# Designing a minibinder against a Rhodobacterales thioesterase

The target is a thioesterase, or possibly one domain of it, from a Rhodobacterales bacterium.

Target sequence: MKNQISIKEISKKLKDIFPQVADKYEIISLKSNYSEVKLLSNNKNLRPGNTISGPSMFELADLSFYIAIMASTDLGDKSVTTNVSINFIKKPLLSNLLGISQIKKMGKRLVVGDVEILSEDKKQIYAQALFTYSIPRN

The site lies mostly on β-strands. It mixes hydrophobic side chains (I89, V112, L130) with polar ones (N83, S85, N87, Q128, T132) and charged ones (K104, K105, D114, E116). The binder is a 70-residue helical protein that faces it with helices 2 and 3 and the loop between them.

Starting binder: MAEVERFRREVARLARRYVATPEEGRLLEAVVRALVKALEAGGDYSVDEALRIIEYQARNIQRVFREANQ

Backbone model:
Amino acid sequence: MKNQISIKEISKKLKDIFPQVADKYEIISLKSNYSEVKLLSNNKNLRPGNTISGPSMFELADLSFYIAIMASTDLGDKSVTTNVSINFIKKPLLSNLLGISQIKKMGKRLVVGDVEILSEDKKQIYAQALFTYSIPRN
Amino acid sequence: MAEVERFRREVARLARRYVATPEEGRLLEAVVRALVKALEAGGDYSVDEALRIIEYQARNIQRVFREANQ
């Protein structure tokens, strides 16, 4: 059997290295160069006016991309964000959100890809982002 | 119809101007797909706003890939 990283293994690893965020998110799907992560939102995610905040959407997007990297390479858990460009397209009311990440370039030092922030039914898009992470040497 | 054709022509122009590799092309296509979703959903973006965002992201894609290739 090839070494396959499962949702259970990645979820456990996230709990070990990021315990304060682990219970806020649920990994829905993992594939090579792909993740789908759900934000379990609550009132702490809201800005004045009762829409989910930009920082909350950013955190979901960043974590989604990080999870895709962690599932796709051995040193992925040590990778760090180096560049982000995000567009907030529509303000979501209180609801769970999906972050869908795709890695488009897995380079020696840099990983580049995109994330969409969607409603749970995937019919509404709230944000799109481009991400660059760096992978440490070793 | 005319607006859809204009959108397609402008996206093609941006791809020719900013995309040098298949990887950049796939990333730009992902950006375009996201903005098409926003337009179809009846969101706050007009076609011109979507094109402006797509161009901004095309420039970012080019910059990031140039930095990655040194």

All structures and binding changes here are computed, and none is measured. Each variant is built on and compared with the working design, the best sequence so far. Mutations are always in the binder.

## V19→G + L27→V

When this pair is modeled, the complex is destabilized. No reliable pose emerges. L27, on helix 2, originally lies against the target's K104, G113, D114 and L130, and the shorter valine may fail to reach them. V19 has no lasting target contact, but glycine could loosen its loop, so either mutation may be responsible. The starting sequence remains the working design.

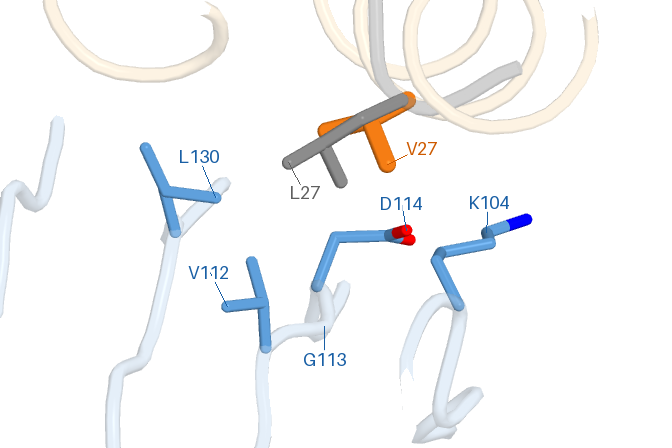
L27→V near the target's K104, G113, D114 and L130, with the old side chain gray, the new one orange and target residues blue. Throughout, dashed lines are the polar contacts of just the one model drawn; the text counts only contacts that most of the models share.

## K37→M + Q57→N

Against the working design, this variant loses on predicted affinity. Its placement is uncertain, and it is dropped. Methionine cannot form the salt bridge between K37, on helix 2, and the target's E116. On helix 3, Q57 hydrogen-bonds to the target's S85 and Q128 and rests on L130. Asparagine keeps the amide but is one methylene shorter, perhaps too short to span these partners.

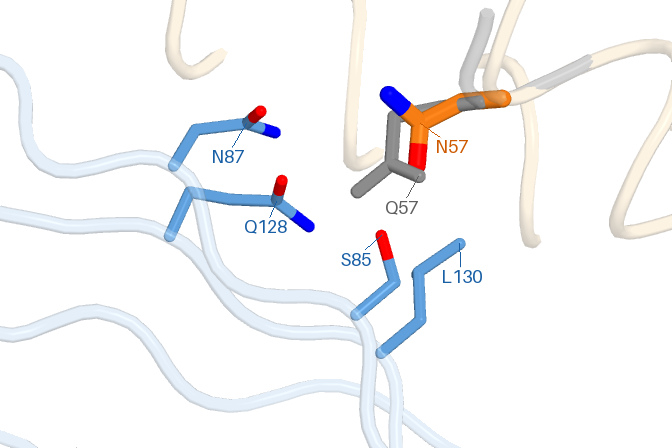
Q57→N with the target's S85, N87, Q128 and L130.

## V64→E + F65→M

Once these mutations are made, the predicted interaction is strengthened. Both helix 3 residues originally pack against the target's V112. E64 instead reaches N83 and hydrogen-bonds to T132, while the flexible M65 keeps phenylalanine's contacts with K105 and V112.

The new polar contact plausibly helps, though the two effects are not separated. Elsewhere, binder E23 stops packing against target K105, and binder L27 leaves L130. Both mutations enter the working design.

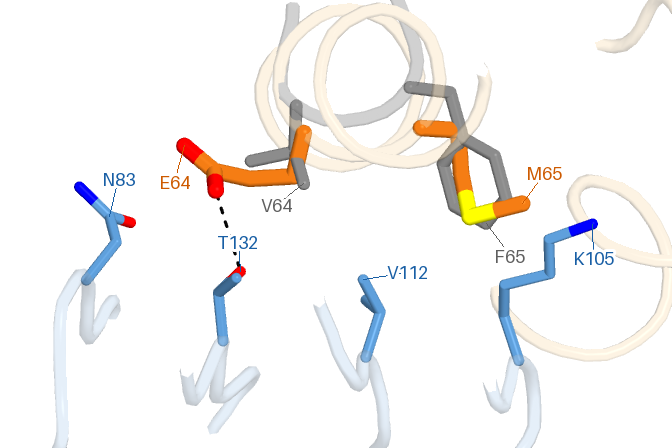
V64→E + F65→M with the target's N83, K105, V112 and T132.

## R33→F + Q57→R

Under this pair, predicted binding is worse. R33, on helix 2, forms a salt bridge with the target's E116, whereas phenylalanine finds no stable partner. R57 retains glutamine's contacts with S85, Q128 and L130 and adds backbone hydrogen bonds, while binder Y45 gains a bond to target N87.

Extra hydrogen bonds evidently do not guarantee improvement. The lost charge pair may outweigh them, or arginine may be awkward to bury here. Neither mutation is kept.

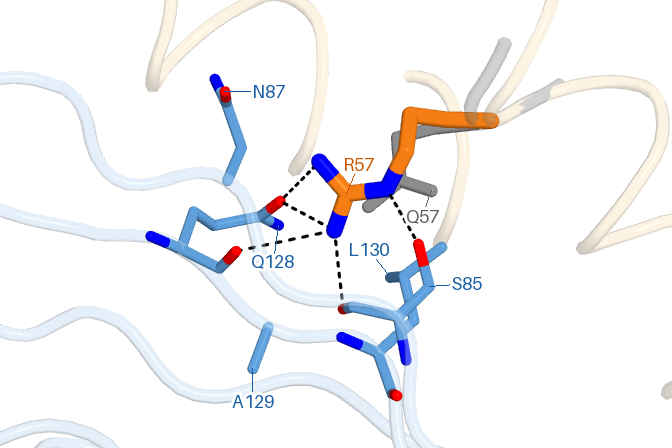
Q57→R with the target's S85, N87, Q128 and L130.

## R63→K

For this variant, predicted affinity stays about level. Arginine and lysine at this helix 3 position both merely graze the target's N83. Exchanging one long, positive side chain for another at the rim probably changes little that the target senses. The working design keeps R63.

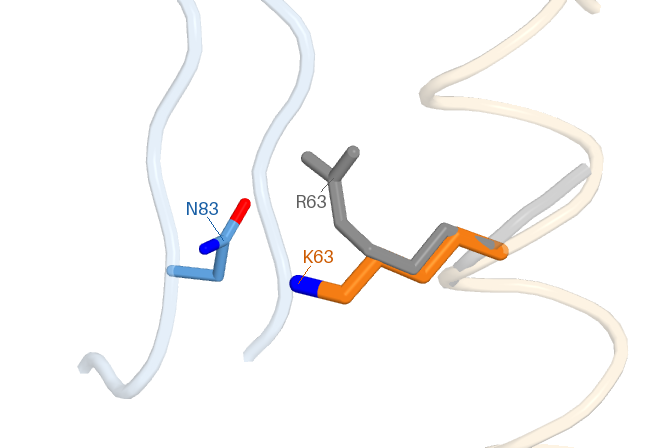
R63→K beside the target's N83.

## A38→W + Y45→F

If these mutations are introduced, binding is expected to weaken sharply. The model finds no convincing complex. A38, on helix 2, and the loop residue Y45 have both been packing against the target's I89. Tryptophan may be too bulky for a space that suits a methyl group, although tyrosine's lost hydroxyl could also matter. The pair is discarded.

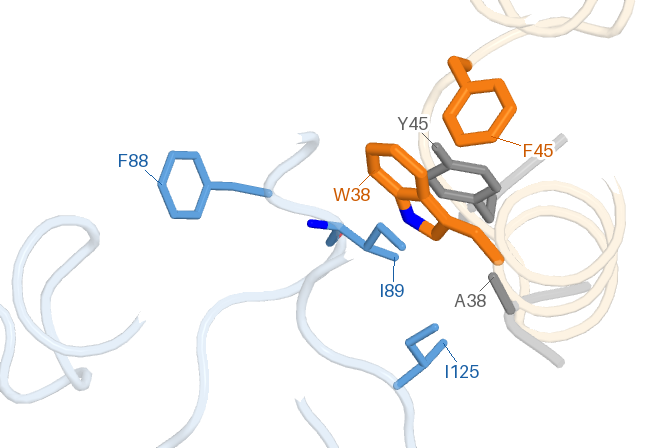
A38→W + Y45→F with the target's F88, I89 and I125.

## N60→A + E64→T

Modeling these helix 3 mutations gives a less stable complex. N60 only brushes the target's S85 and L130, and alanine keeps just the faint L130 contact. T64 packs against V112 and T132 but lacks glutamate's hydrogen bond to T132 and its reach to N83.

Binder L27, A30 and A68 gain packing, apparently too little to offset the lost polar contacts. The working design is unchanged.

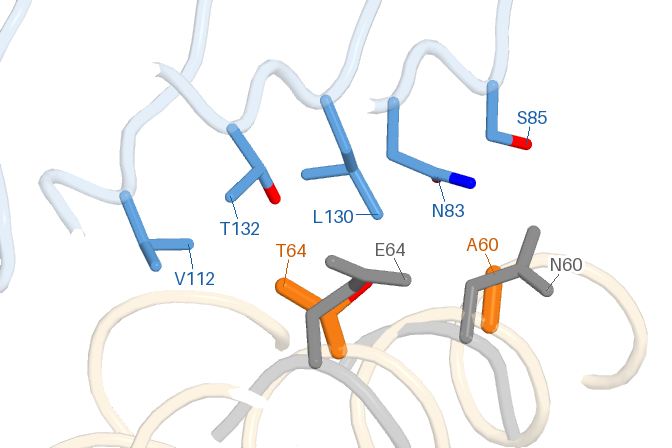
N60→A + E64→T with the target's N83, S85, V112, L130 and T132.

## V31→E + A34→G

This variant loses heavily to the working design on predicted affinity. It has no dependable pose. On helix 2, V31 sits against the target's L130 and A34 against Q128. Glutamate would press a charge onto a hydrophobic surface, while glycine removes a packing methyl and tends to destabilize helices. Either could explain the result, and neither is retained.

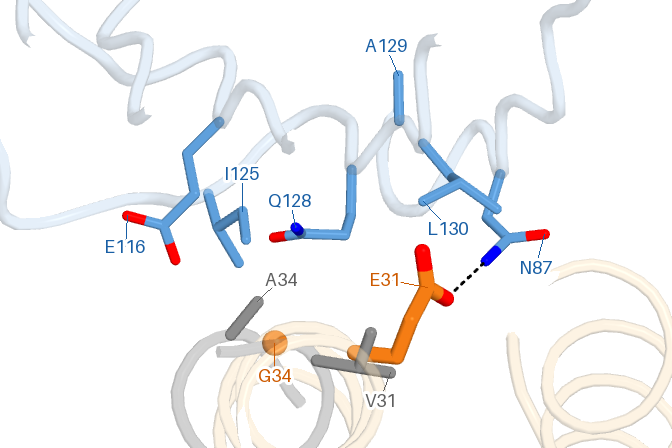
V31→E + A34→G with the target's Q128 and L130 and nearby residues.

## A30→Y + I53→T

With these mutations, the modeled interaction is severely undermined. The binder can no longer be placed with confidence. A30, on helix 2, lies at the edge of contact with the target's K104, D114 and E116, where a tyrosine ring may not fit. I53, on helix 3, just grazes N87, but polar threonine could weaken the binder's own packing. The variant is set aside.

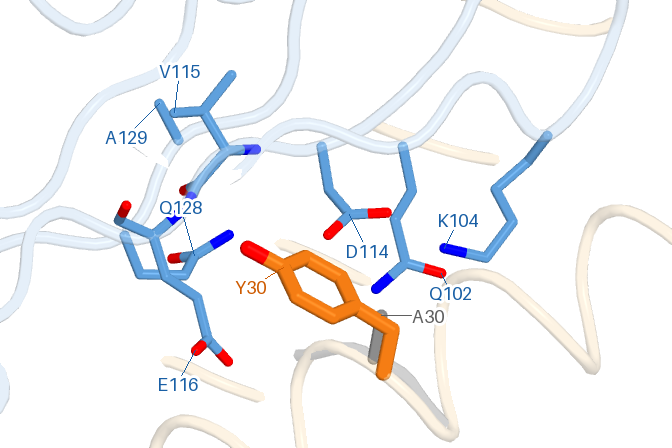
A30→Y, laid onto the earlier design's pose, with the target's K104, D114 and E116.

## K37→R

Under K37→R, predicted binding is essentially unaffected. Arginine reproduces lysine's salt bridge with the target's E116 and its packing against I125. Both offer a positive tip on an aliphatic stem, which likely explains the tie. It does not tell us whether the charge is needed. K37 stays in the working design.

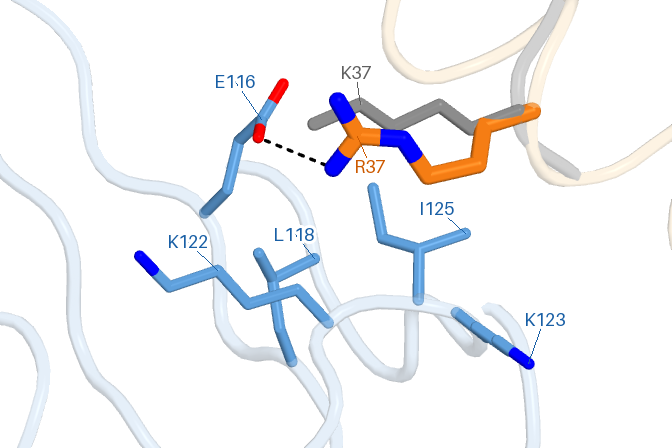
K37→R with the target's E116 and I125.

## A30→P

For this variant, computed affinity rises. That is surprising, because proline usually disrupts a helix. Like alanine, it only lightly touches the target's K104, D114 and E116, now also grazing Q128.

The clearer changes lie elsewhere. Binder R26 trades packing on target K104 for a hydrogen bond through its own backbone, L27 gains V112, and A34 gains I89. Binder K37 loses its salt bridge to E116. Proline may help by subtly reseating helix 2, and it joins the working design.

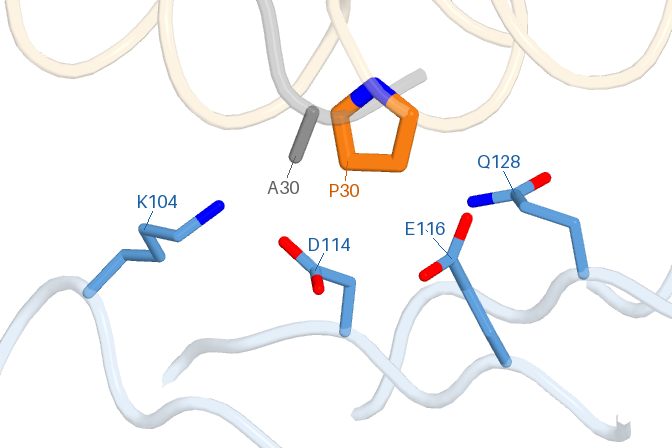
A30→P with the target's K104, D114, E116 and Q128.

## L27→F + I61→L

If this pair is introduced, predicted binding deteriorates greatly. No trustworthy pose remains. L27 fits against the target's K104, V112 and G113, and I61, on helix 3, against L130. Both replacements are hydrophobic, so shape is the likely problem: phenylalanine is larger, and leucine branches at a different carbon from isoleucine. Both are left out.

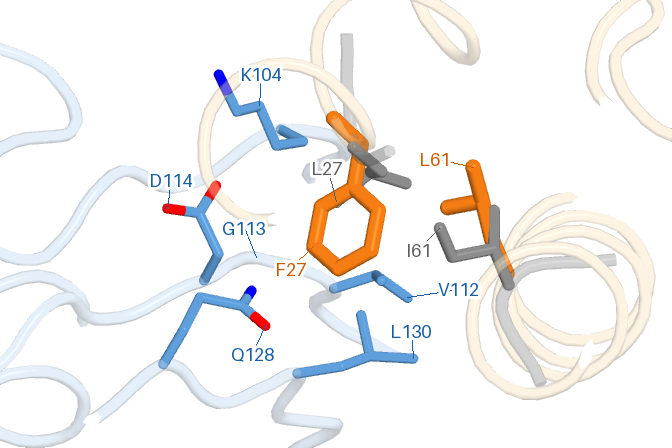
L27→F + I61→L with the target's K104, V112, G113 and L130.

## E64→S

When E64→S is modeled, the complex is strongly destabilized. Serine still hydrogen-bonds to the target's T132 and now contacts V112, but it loses N83. A bond to T132 alone therefore seems insufficient. Valine, threonine and serine all miss N83, suggesting that glutamate's length or charge matters. This single mutation gives direct support for E64, which stays.

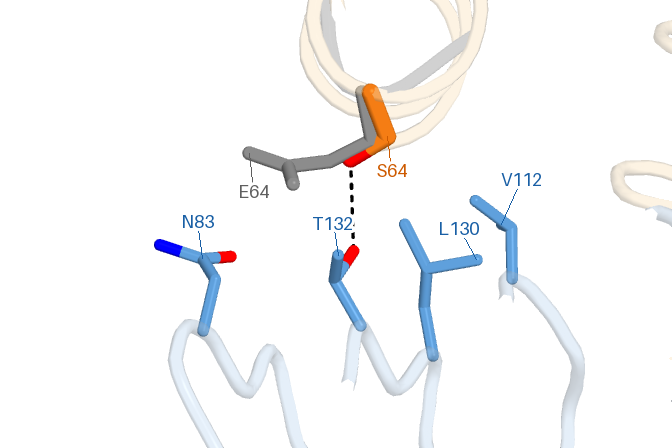
E64→S with the target's N83, V112 and T132.

## E67→P + N69→M

Against the working design, this variant loses badly on predicted affinity. The binder adopts a different pose, with neither new residue in lasting contact. Near the end of helix 3, E67 had grazed the target's L110 and N69 had hydrogen-bonded to K105. Methionine cannot replace that amide, and proline may distort the helix's last turn. The pair is not carried forward.

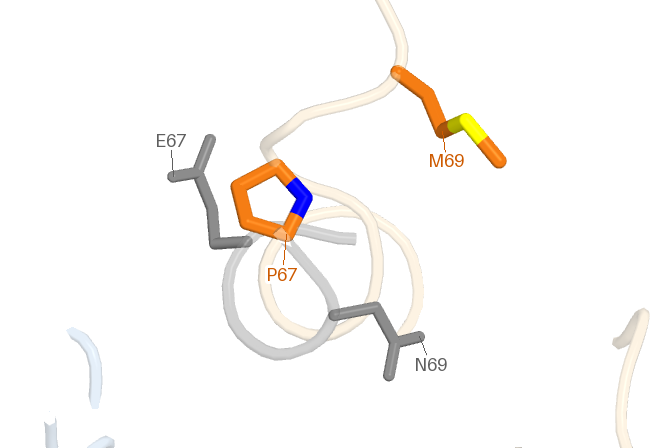
E67→P + N69→M, with the old binder laid onto the new pose and no target residue close enough to draw.

## R63→S + M65→F

Once these mutations are made, the predicted interaction is much weaker. The pose is unresolved. R63 hardly reaches the target's N83, and phenylalanine at 65 packed against K105 and V112 in the starting binder just as methionine does now. The contacts do not explain so large a loss. The working design keeps R63 and M65.

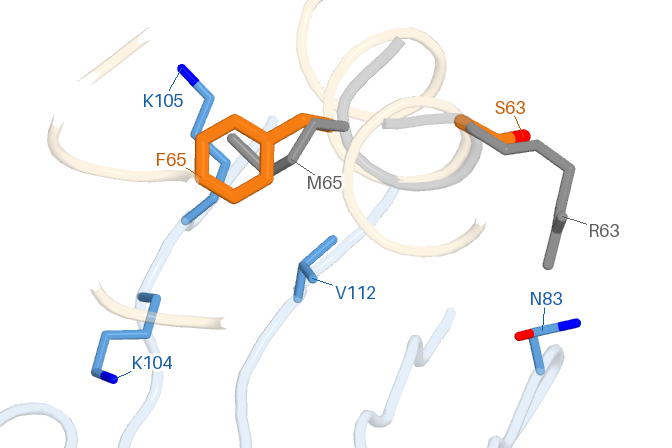
R63→S + M65→F with the target's N83, K105 and V112.

## Y45→R

Under Y45→R, predicted binding is better. In the working design, this loop tyrosine hydrogen-bonds to the backbone of the target's F88 and packs against I89. Arginine keeps the hydrogen bond and gives up the packing, so the ring appears dispensable. A flexible donor may suit the exposed backbone better, though no new contact accounts for the gain. R45 is adopted.

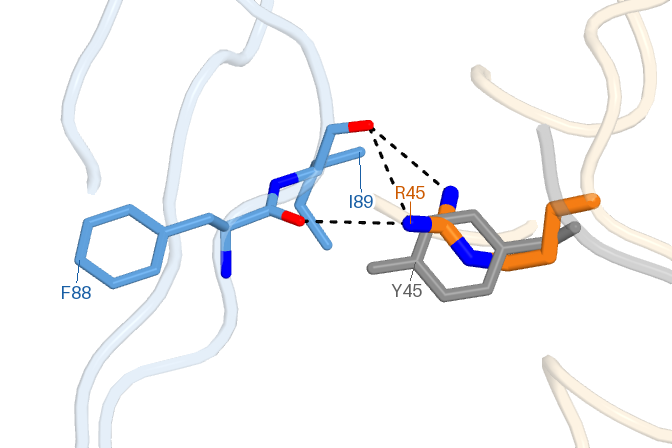
Y45→R with the target's F88 and I89.

## K37→A + Y56→R

For this variant, predicted affinity goes up. K37, already without its salt bridge, still packs against the target's I125, and alanine relinquishes that contact. On helix 3, Y56 only skims the target's S85, whereas arginine hydrogen-bonds to N87. That bond is a plausible source of the gain, although the mutations are not tested separately. Both are carried forward.

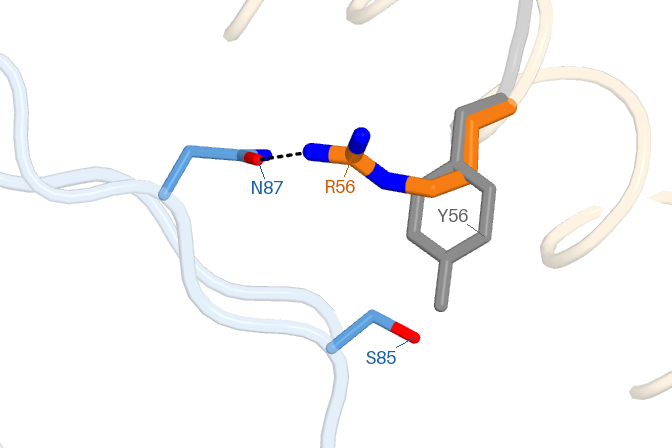
Y56→R with the target's S85 and N87.

## The final design

The best design carries A30→P + K37→A + Y45→R + Y56→R + V64→E + F65→M. It is predicted to bind far better than the starting sequence, and its interface is modeled with confidence.

Final binder: MAEVERFRREVARLARRYVATPEEGRLLEPVVRALVAALEAGGDRSVDEALRIIERQARNIQREMREANQ

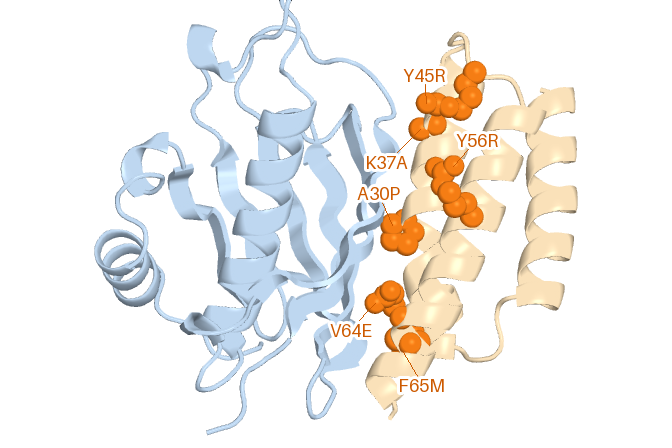
The whole final complex, with the target pale blue, the binder pale orange and side chains that differ from the start as orange spheres.

## What this target wants from a binder

The predictions favor long polar side chains along the target's strands. Binder E64 spans N83 and T132, R56 bonds to N87, and R45 reaches the F88 backbone. Q57 and N60 engage S85, with Q57 also bonding to Q128. Binder R33 pairs with target E116 and N69 bonds to K105, while a charge at 37 appears optional.

They also favor closely fitted nonpolar side chains: binder L27 against K104, V112 and G113, V31 against Q128, A34 against I89 and I125, I61 against L130, and M65 against K105 and V112. At position 30, beside target E116, compact proline is preferred to alanine.

The clearest thing to avoid is shortening E64 to serine. Other warnings come from paired mutations and are less certain: large aromatics at 30 or 38, resizing L27, a charge at 31, glycine at 34, replacing R33 or Q57, and proline near the end of helix 3.